The binder covers a surface of a cyclic phosphodiesterase-like protein from the Microgenomates group that is made mostly of loops, bordered by strands. The binder is a helical minibinder of 77 residues. All structures and binding outcomes described here are computed by a structure prediction model, not measured.

Target sequence: MKSSYGCWMHLSKKDNKLLSPIVKRLSRKYVNGDVFPPHISVSSYAQIELDEAISASIKCIEGMKKFEVEKDSIKYSNMWHKTLYIQIKDNPNLTMISNSLNKTFGRGESPYLLNPHISLLYKEGLSAKEKDRLAKKLKVSEKYLVTSIAAVTSENKNDPRDYGSWKVVFEKELKQ

Starting binder: MSVIERLLANIDDPSSSSREQARSIRQKVPGDNIDNLTLDELDFLADQVSNNPRGASAEKRIRLFRAIKAARAARAR

Modelled complex:
Amino acid sequence: MKSSYGCWMHLSKKDNKLLSPIVKRLSRKYVNGDVFPPHISVSSYAQIELDEAISASIKCIEGMKKFEVEKDSIKYSNMWHKTLYIQIKDNPNLTMISNSLNKTFGRGESPYLLNPHISLLYKEGLSAKEKDRLAKKLKVSEKYLVTSIAAVTSENKNDPRDYGSWKVVFEKELKQ
Amino acid sequence: MSVIERLLANIDDPSSSSREQARSIRQKVPGDNIDNLTLDELDFLADQVSNNPRGASAEKRIRLFRAIKAARAARAR
């Protein structure tokens, strides 16, 4: 049975110990307290079979060791899905993963074009002044270790922006 | 209709602020000339090109995405 699946890269436990409290604190202050794991999206979402999503996830990291990615800056925008986020510099391993995933998650002739980032907050209508204050105040790491790939779906089909309902349905670690 | 106009006419984010920004950029960008866009507008456009397959071939989206990233990099230095 087809459902909406996408792929995320997950970060080390050390990086999550820094970022997860930030995600939780921001959600409690500005939204509803629901959390999501820190992640870098590496595919679009597609209506495919679960087995297709899993197979693609395994294939795109085949033989790949865990790798570091580098922060560029903390940014914000008016877009809900990029409310406040860590911009990540382009990375050849992320590009390779995204290109491989486009064979399954892309719509054939229209690939996902990777612009890597780690979201910290999803909040429609937060003022630019408040987002700027947060971006200048927050302290985050300069480098992050990418350790695994995850396939993800939303359990709330009526509200895909209900990120409290996002569910990891498969996860596989990269090699040491 | 240009690639930018097609992408911005069909954004996936229904919020009023995103629709407003899309309209503003469409008024500033006859054709696909991005020279007059702010960094925030370039970031918005990059996101739409990244995620939105509507309105343009993969080759046109890739060319535009590369142009946007180059413009962002030039202004950051």
């Amino acid at each position: 049975m087809k459902s909406s699946y996408g792929c995320w890269m997950h970060l080390s436990k050390k990086d999550n110990k820094l970022l997860s409290p930030i995600v939780k604190r921001l959600s409690r202050k500005y939204v509803n307290g629901d959390v999501f794991p820190p992640h870098i999206s590496v595919s679009s979402y597609a209506q495919i079979e679960l087995d297709e999503a899993i197979s693609a996830s395994i294939k795109c990291i085949e033989g790949m060791k865990k790798f570091e990615v580098e922060k560029d800056s903390i940014k914000y925008s008016n877009m809900w899905h990029k409310t406040l986020y860590i911009q990540i510099k382009d990375n050849p391993n992320l590009t390779m993963i995204s290109n491989s995933l486009n064979k399954t998650f892309g719509r054939g002739e229209s690939p996902y074009l990777l612009n890597p980032h780690i979201s910290l907050l999803y909040k429609e209508g937060l003022s630019a002044k408040e987002k700027d204050r947060l971006a200048k105040k927050l302290k985050v790491s300069e480098k992050y270790l990418v350790t695994s790939i995850a396939a993800v779906t939303s359990e709330n089909k009526n509200d895909p922006r209900d990120y409290g309902s996002w569910k990891v349905v498969f996860e596989k670690e990269l090699k040491q | 209709m240009s690639v930018i106009e097609r992408l911005l006419a069909n954004i996936d984010d229904p919020s009023s602020s995103s629709r407003e920004q899309a309209r503003s950029i469409r008024q500033k960008v006859p054709g696909d000339n991005i020279d007059n866009l702010t960094l925030d507008e370039l970031d918005f456009l990059a996101d739409q090109v990244s995620n939105n397959p509507r309105g343009a071939s993969a080759e046109k989206r890739i060319r535009l995405f590369r142009a946007i990233k180059a413009a962002r990099a030039a202004r950051a230095r």

Each variant is made from, and compared with, the running best, which is initially the starting binder.

## Variant 1: R72→M

Binder R72, on helix 4, lies near the like charge of target K75. Methionine here leaves predicted binding about the same. M72 has no lasting target contact, and binder D43 loses its salt bridge to K75, so any relief from repulsion may be offset. R72 stays.

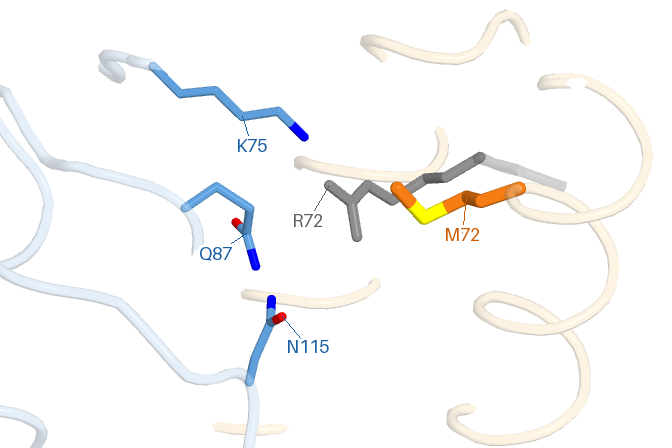
R72→M near target K75, Q87 and N115, with the old side chain gray, the new one orange and target residues blue. Throughout, dashed lines are the polar contacts of just the one model drawn; the text follows the consensus of the predictions, so the two can differ.

## Variant 2: F44→A

Binder F44, on helix 3, rests against target M79. With alanine, the design ranks level with the running best, which is kept. The M79 contact disappears while binder S15 and S17 gain hydrogen bonds to target N78, suggesting that the ring is dispensable.

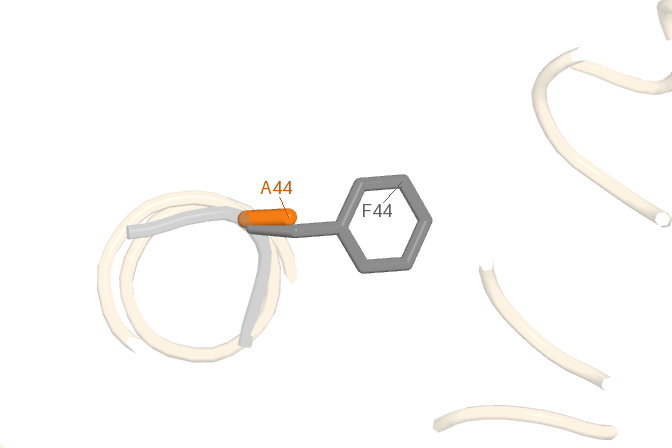
F44→A, with the old binder overlaid on the new pose.

## Variant 3: F44→S

This mutation trades the same ring, and its contact with target M79, for a small polar group. Expected affinity again hardly moves, and F44 stays. Serine makes no persistent target contact, reinforcing the inference that this position contributes little.

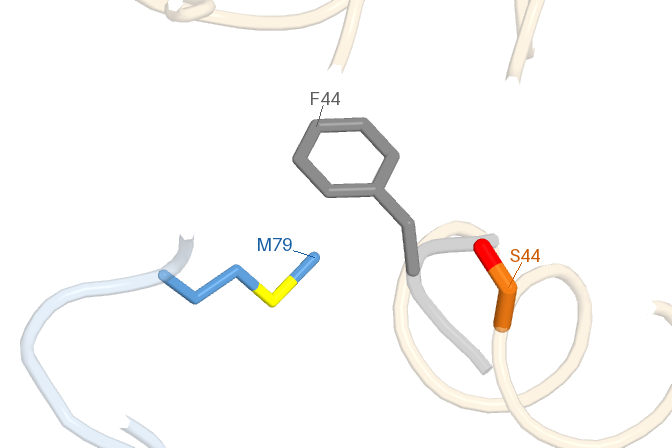
F44→S beside target M79.

## Variant 4: K69→R

Binder K69, on helix 4, forms a salt bridge with target D90. Arginine is expected to reduce affinity and is set aside. The model cannot place this binder reliably. Since the charge is preserved, the broader guanidinium group may fit the site less well than lysine's compact amine.

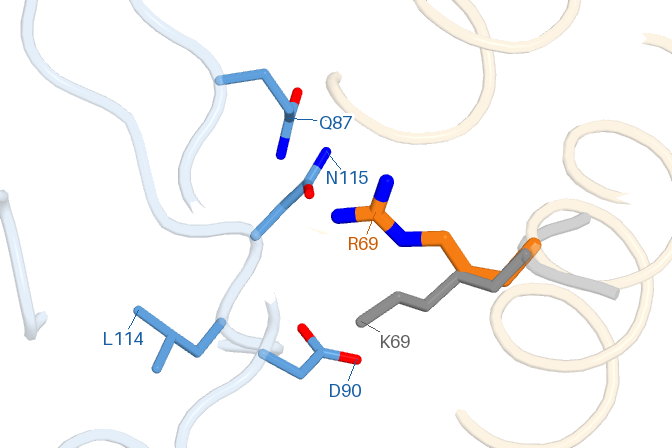
K69→R overlaid on the earlier pose, with target Q87, D90, L114 and N115.

## Variant 5: S50→R and F65→M

Binder S50, on helix 3, touches target L113 and hydrogen-bonds to its backbone, while binder F65, on helix 4, lies against target L113 and L114. The pair ranks lower and is dropped. Its binding mode is uncertain. Crowding at 50 or loss of the aromatic surface at 65 could be responsible.

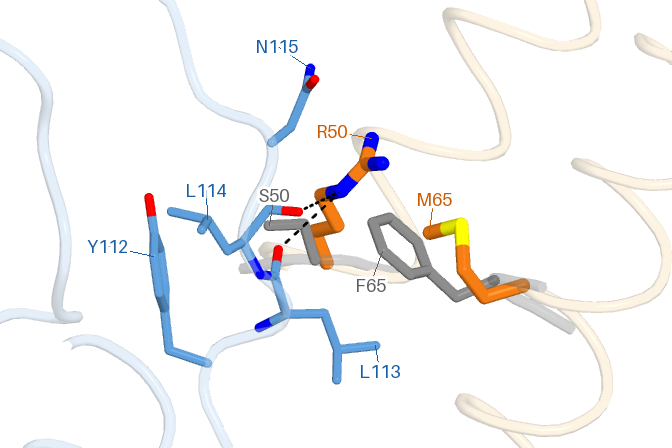
S50→R and F65→M beside target Y112, L113, L114 and N115.

## Variant 6: D13→Y

Binder D13, in a loop, hydrogen-bonds to the backbone of target W80. Predicted binding is essentially unchanged with tyrosine, so D13 remains. Y13 finds no stable partner, which suggests that the original bond matters little.

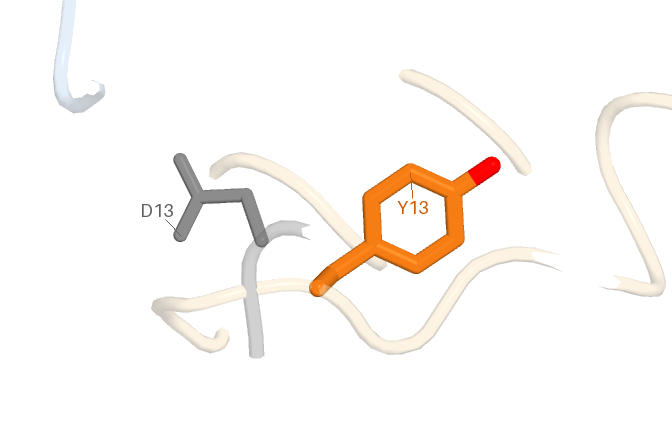
D13→Y, with the old binder superimposed on the new pose.

## Variant 7: S17→E

Binder S17, on helix 2, sits against target N78. Glutamate is expected to enhance affinity, and this variant becomes the running best. E17 keeps the contact, and binder Q21 gains a hydrogen bond to N78. Glutamate favors helices more than serine does and may steady this one against the target loop.

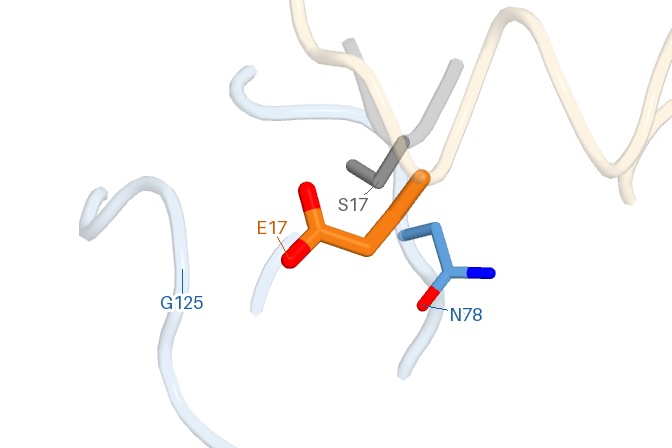
S17→E near target N78 and G125.

## Variant 8: S50→W and K69→L

These mutations replace the binder serine bonded to the backbone of target L113 and the lysine paired with target D90. Predicted binding is much weaker, and neither is kept. No dependable pose emerges. Tryptophan may be too bulky, and leucine cannot form the salt bridge, but their effects cannot be separated.

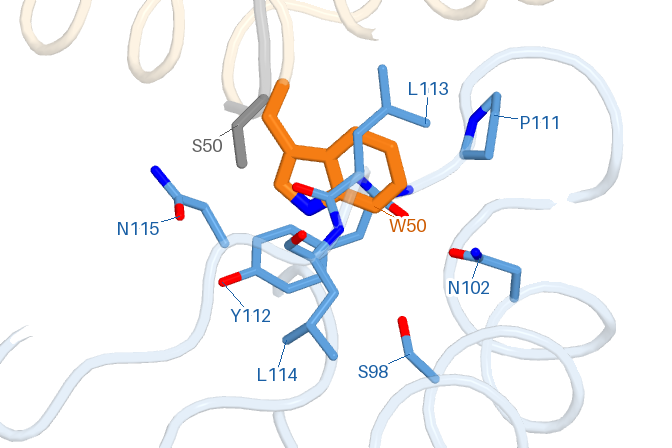
S50→W overlaid on the earlier pose, with target residues including Y112, L113 and N115.

## Variant 9: R54→G

Binder R54 lies in the loop between helices 3 and 4, without a sustained target contact. Glycine makes no appreciable difference to the ranking and is not adopted. It too stays clear of the target, so the side chain here appears to matter little.

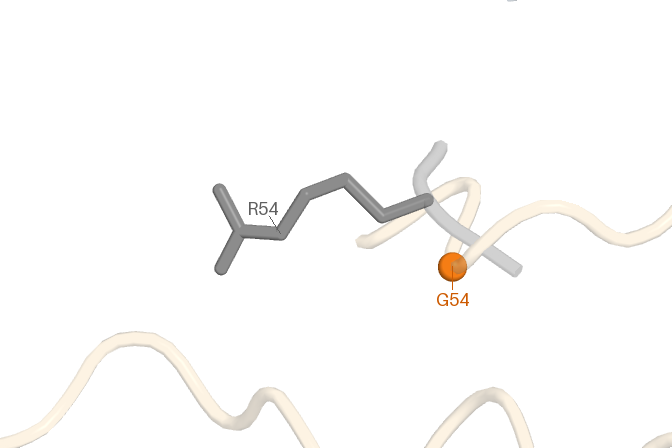
R54→G in the binder, with no target residue close enough to draw.

## Variant 10: S50→F

Binder S50, which nestles against target L113 and bonds to its backbone, is now changed alone. The variant ranks far lower and is discarded. The model finds no convincing placement, plausibly because a phenyl ring cannot fit where the two chains approach so closely.

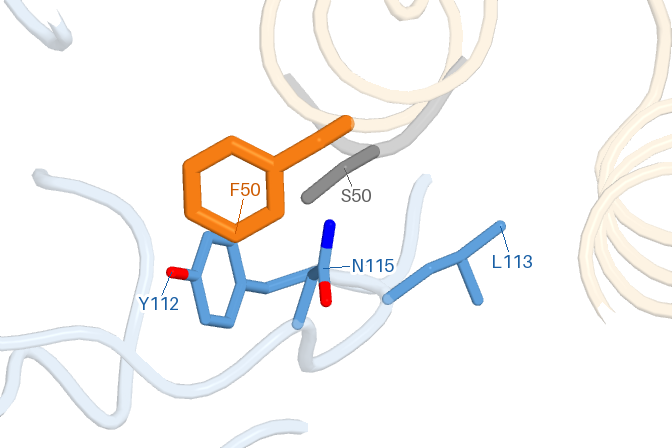
S50→F overlaid on the earlier pose, with target Y112, L113 and N115.

## Variant 11: A46→F and F65→P

Binder A46, on helix 3, only grazes target N115, whereas binder F65 covers target L113, L114 and N115. Together the mutations are expected to reduce affinity sharply, and both are dropped. The pose is unresolved. Proline removes a broad contact surface and probably distorts helix 4, though the new ring at 46 could also clash.

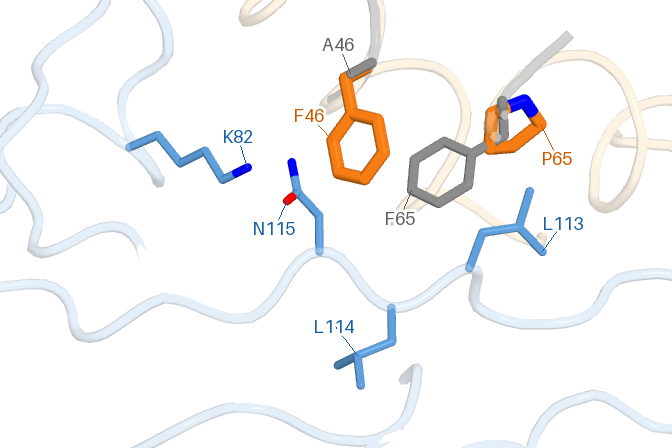
A46→F and F65→P overlaid on the earlier pose, with target K82, L113, L114 and N115.

## Variant 12: R61→I and K69→R

Binder R61, on helix 4, hydrogen-bonds to the backbone of target P111 and leans on target L113, and binder K69 pairs with target D90. This combination ranks far below the running best, which stands. No reliable complex is predicted. K69→R was already unfavorable alone, and isoleucine's inability to make the side-chain hydrogen bond may add to the cost.

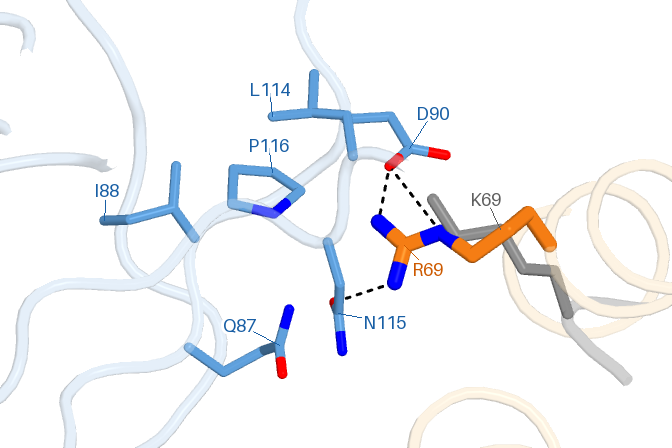
K69→R with target residues including D90, L114 and N115.

## Variant 13: S50→L

Leucine brings a branched aliphatic side chain to the spot where binder S50 meets target L113 and its backbone. Predicted binding is far weaker, so serine stays. The binder again lacks a trustworthy placement, suggesting that bulk, aromatic or not, is the problem.

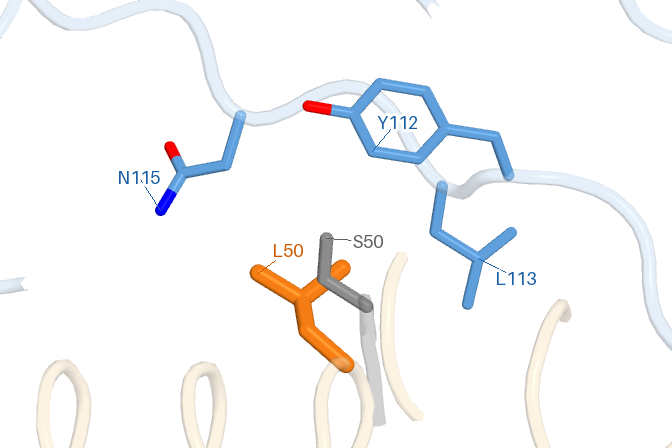
S50→L beside target Y112, L113 and N115.

## Variant 14: F44→H and A58→L

Binder F44 contacts target M79, and binder A58, on helix 4, sits against target P111. The double mutation ranks much lower and is not retained. Its pose is uncertain. Because position 44 accepted alanine and serine, crowding by L58 is the likelier cause, although neither mutation is tested alone.

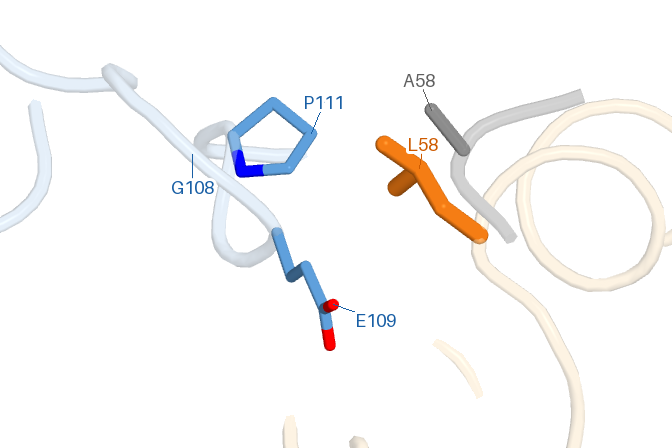
A58→L near target G108, E109 and P111.

## Variant 15: L7→Y

Binder L7, on helix 1, has no regular contact with the target. With tyrosine, predicted binding is stronger, and the variant becomes the running best. Y7 also stays off the target, but binder D13, S15 and S18 now engage target N78, the serines through hydrogen bonds, while contacts with target W80 and E124 lapse. The effect seems indirect, perhaps through altered packing within the binder.

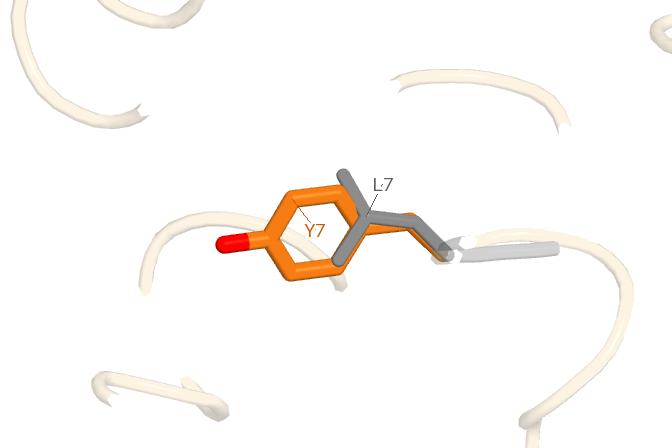
L7→Y, with the old binder laid over the new pose.

## Variant 16: Q48→F and K69→M

Binder Q48, on helix 3, just brushes target M79. Binder K69 now makes a hydrogen bond to target N115 as well as its salt bridge to D90. The variant ranks far lower and is dropped. F48 gains no substantial contact, and M69 merely skims its former partners. Losing the lysine's polar bonds is the likely cause, though F48 may contribute.

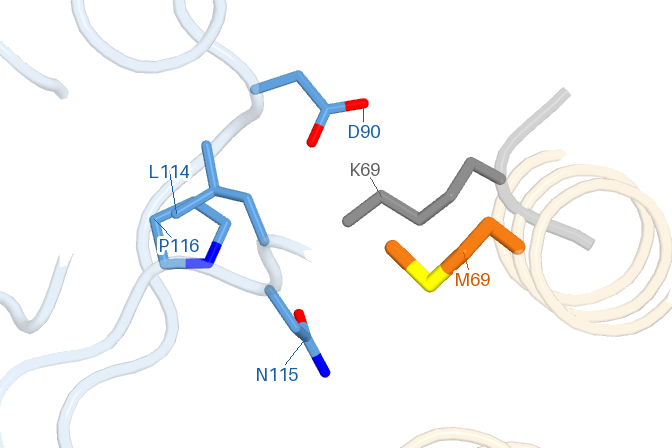
K69→M with target D90, L114, N115 and P116.

## Variant 17: N51→K

Binder N51, on helix 3, lies against target M79 and hydrogen-bonds to target H81. Lysine is expected to reduce affinity greatly, so N51 stays. K51 still touches M79 but loses the H81 bond. The short, neutral amide probably suits this spot better than a long cation close to target K82.

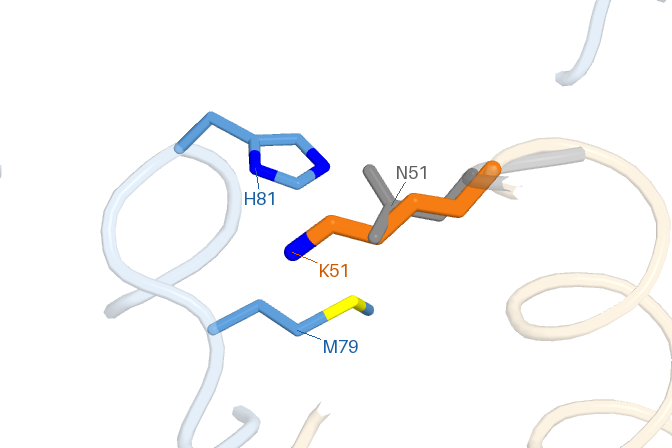
N51→K beside target M79 and H81.

## Variant 18: A46→I and S50→A

In the running best, binder A46 and S50 make only glancing contact with target N115 and L113, respectively. The pair is expected to enhance affinity and is carried forward. I46 now presses against N115, while A50 touches L113 only lightly. Isoleucine may fill spare room while alanine keeps position 50 small, but neither can be credited alone.

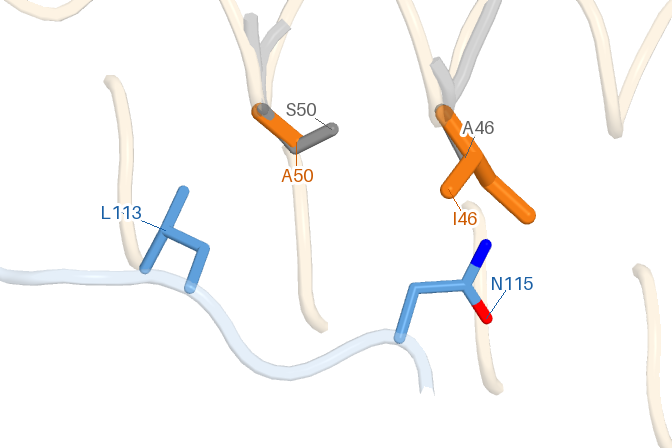
A46→I and S50→A with target L113 and N115.

## What the target asks of a binder

Variant 18 is the best design overall. It carries L7→Y, S17→E, A46→I and S50→A, ranks far above the starting binder, and has a confidently predicted interface.

Final binder: MSVIERYLANIDDPSSESREQARSIRQKVPGDNIDNLTLDELDFLIDQVANNPRGASAEKRIRLFRAIKAARAARAR

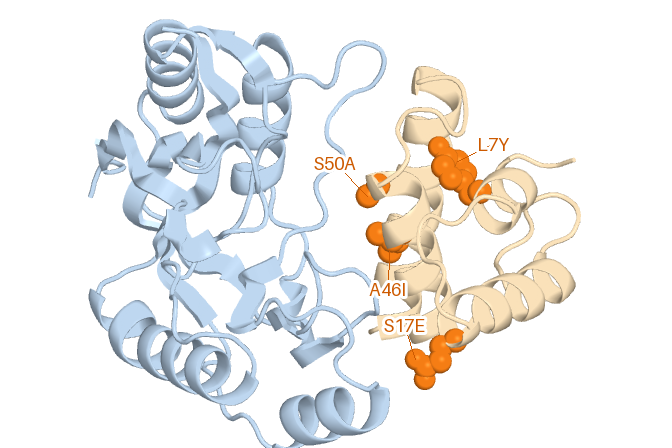
The final complex, with the target pale blue, the binder pale orange and the side chains that differ from the start as orange spheres.

The predictions favor a close fit along the target loop from S110 to N115. Binder F65 covers target L113 and L114, and binder R61 hydrogen-bonds to target S110 and the P111 backbone, although both are changed only in paired mutations. Binder position 50 appears to need a small side chain, with isoleucine at 46 accompanying alanine there in the best design. Position 58 probably needs to stay small too.

Around this center, the predictions favor specific polar partners: binder K69 for target D90 and N115, and binder N51 for target H81. Binder D40 and D43 pair with target K75, and binder D47 with target K82, though these acids are never varied. Binder E17 and Y7 each improve predicted binding and coincide with new hydrogen bonds from other residues to target N78. Binder positions 13, 44, 54 and 72 tolerate the single mutations tried.

The predictions argue against bulk at binder position 50, lysine at 51 and replacement of K69, even by arginine. Proline within helix 4 is probably also best avoided.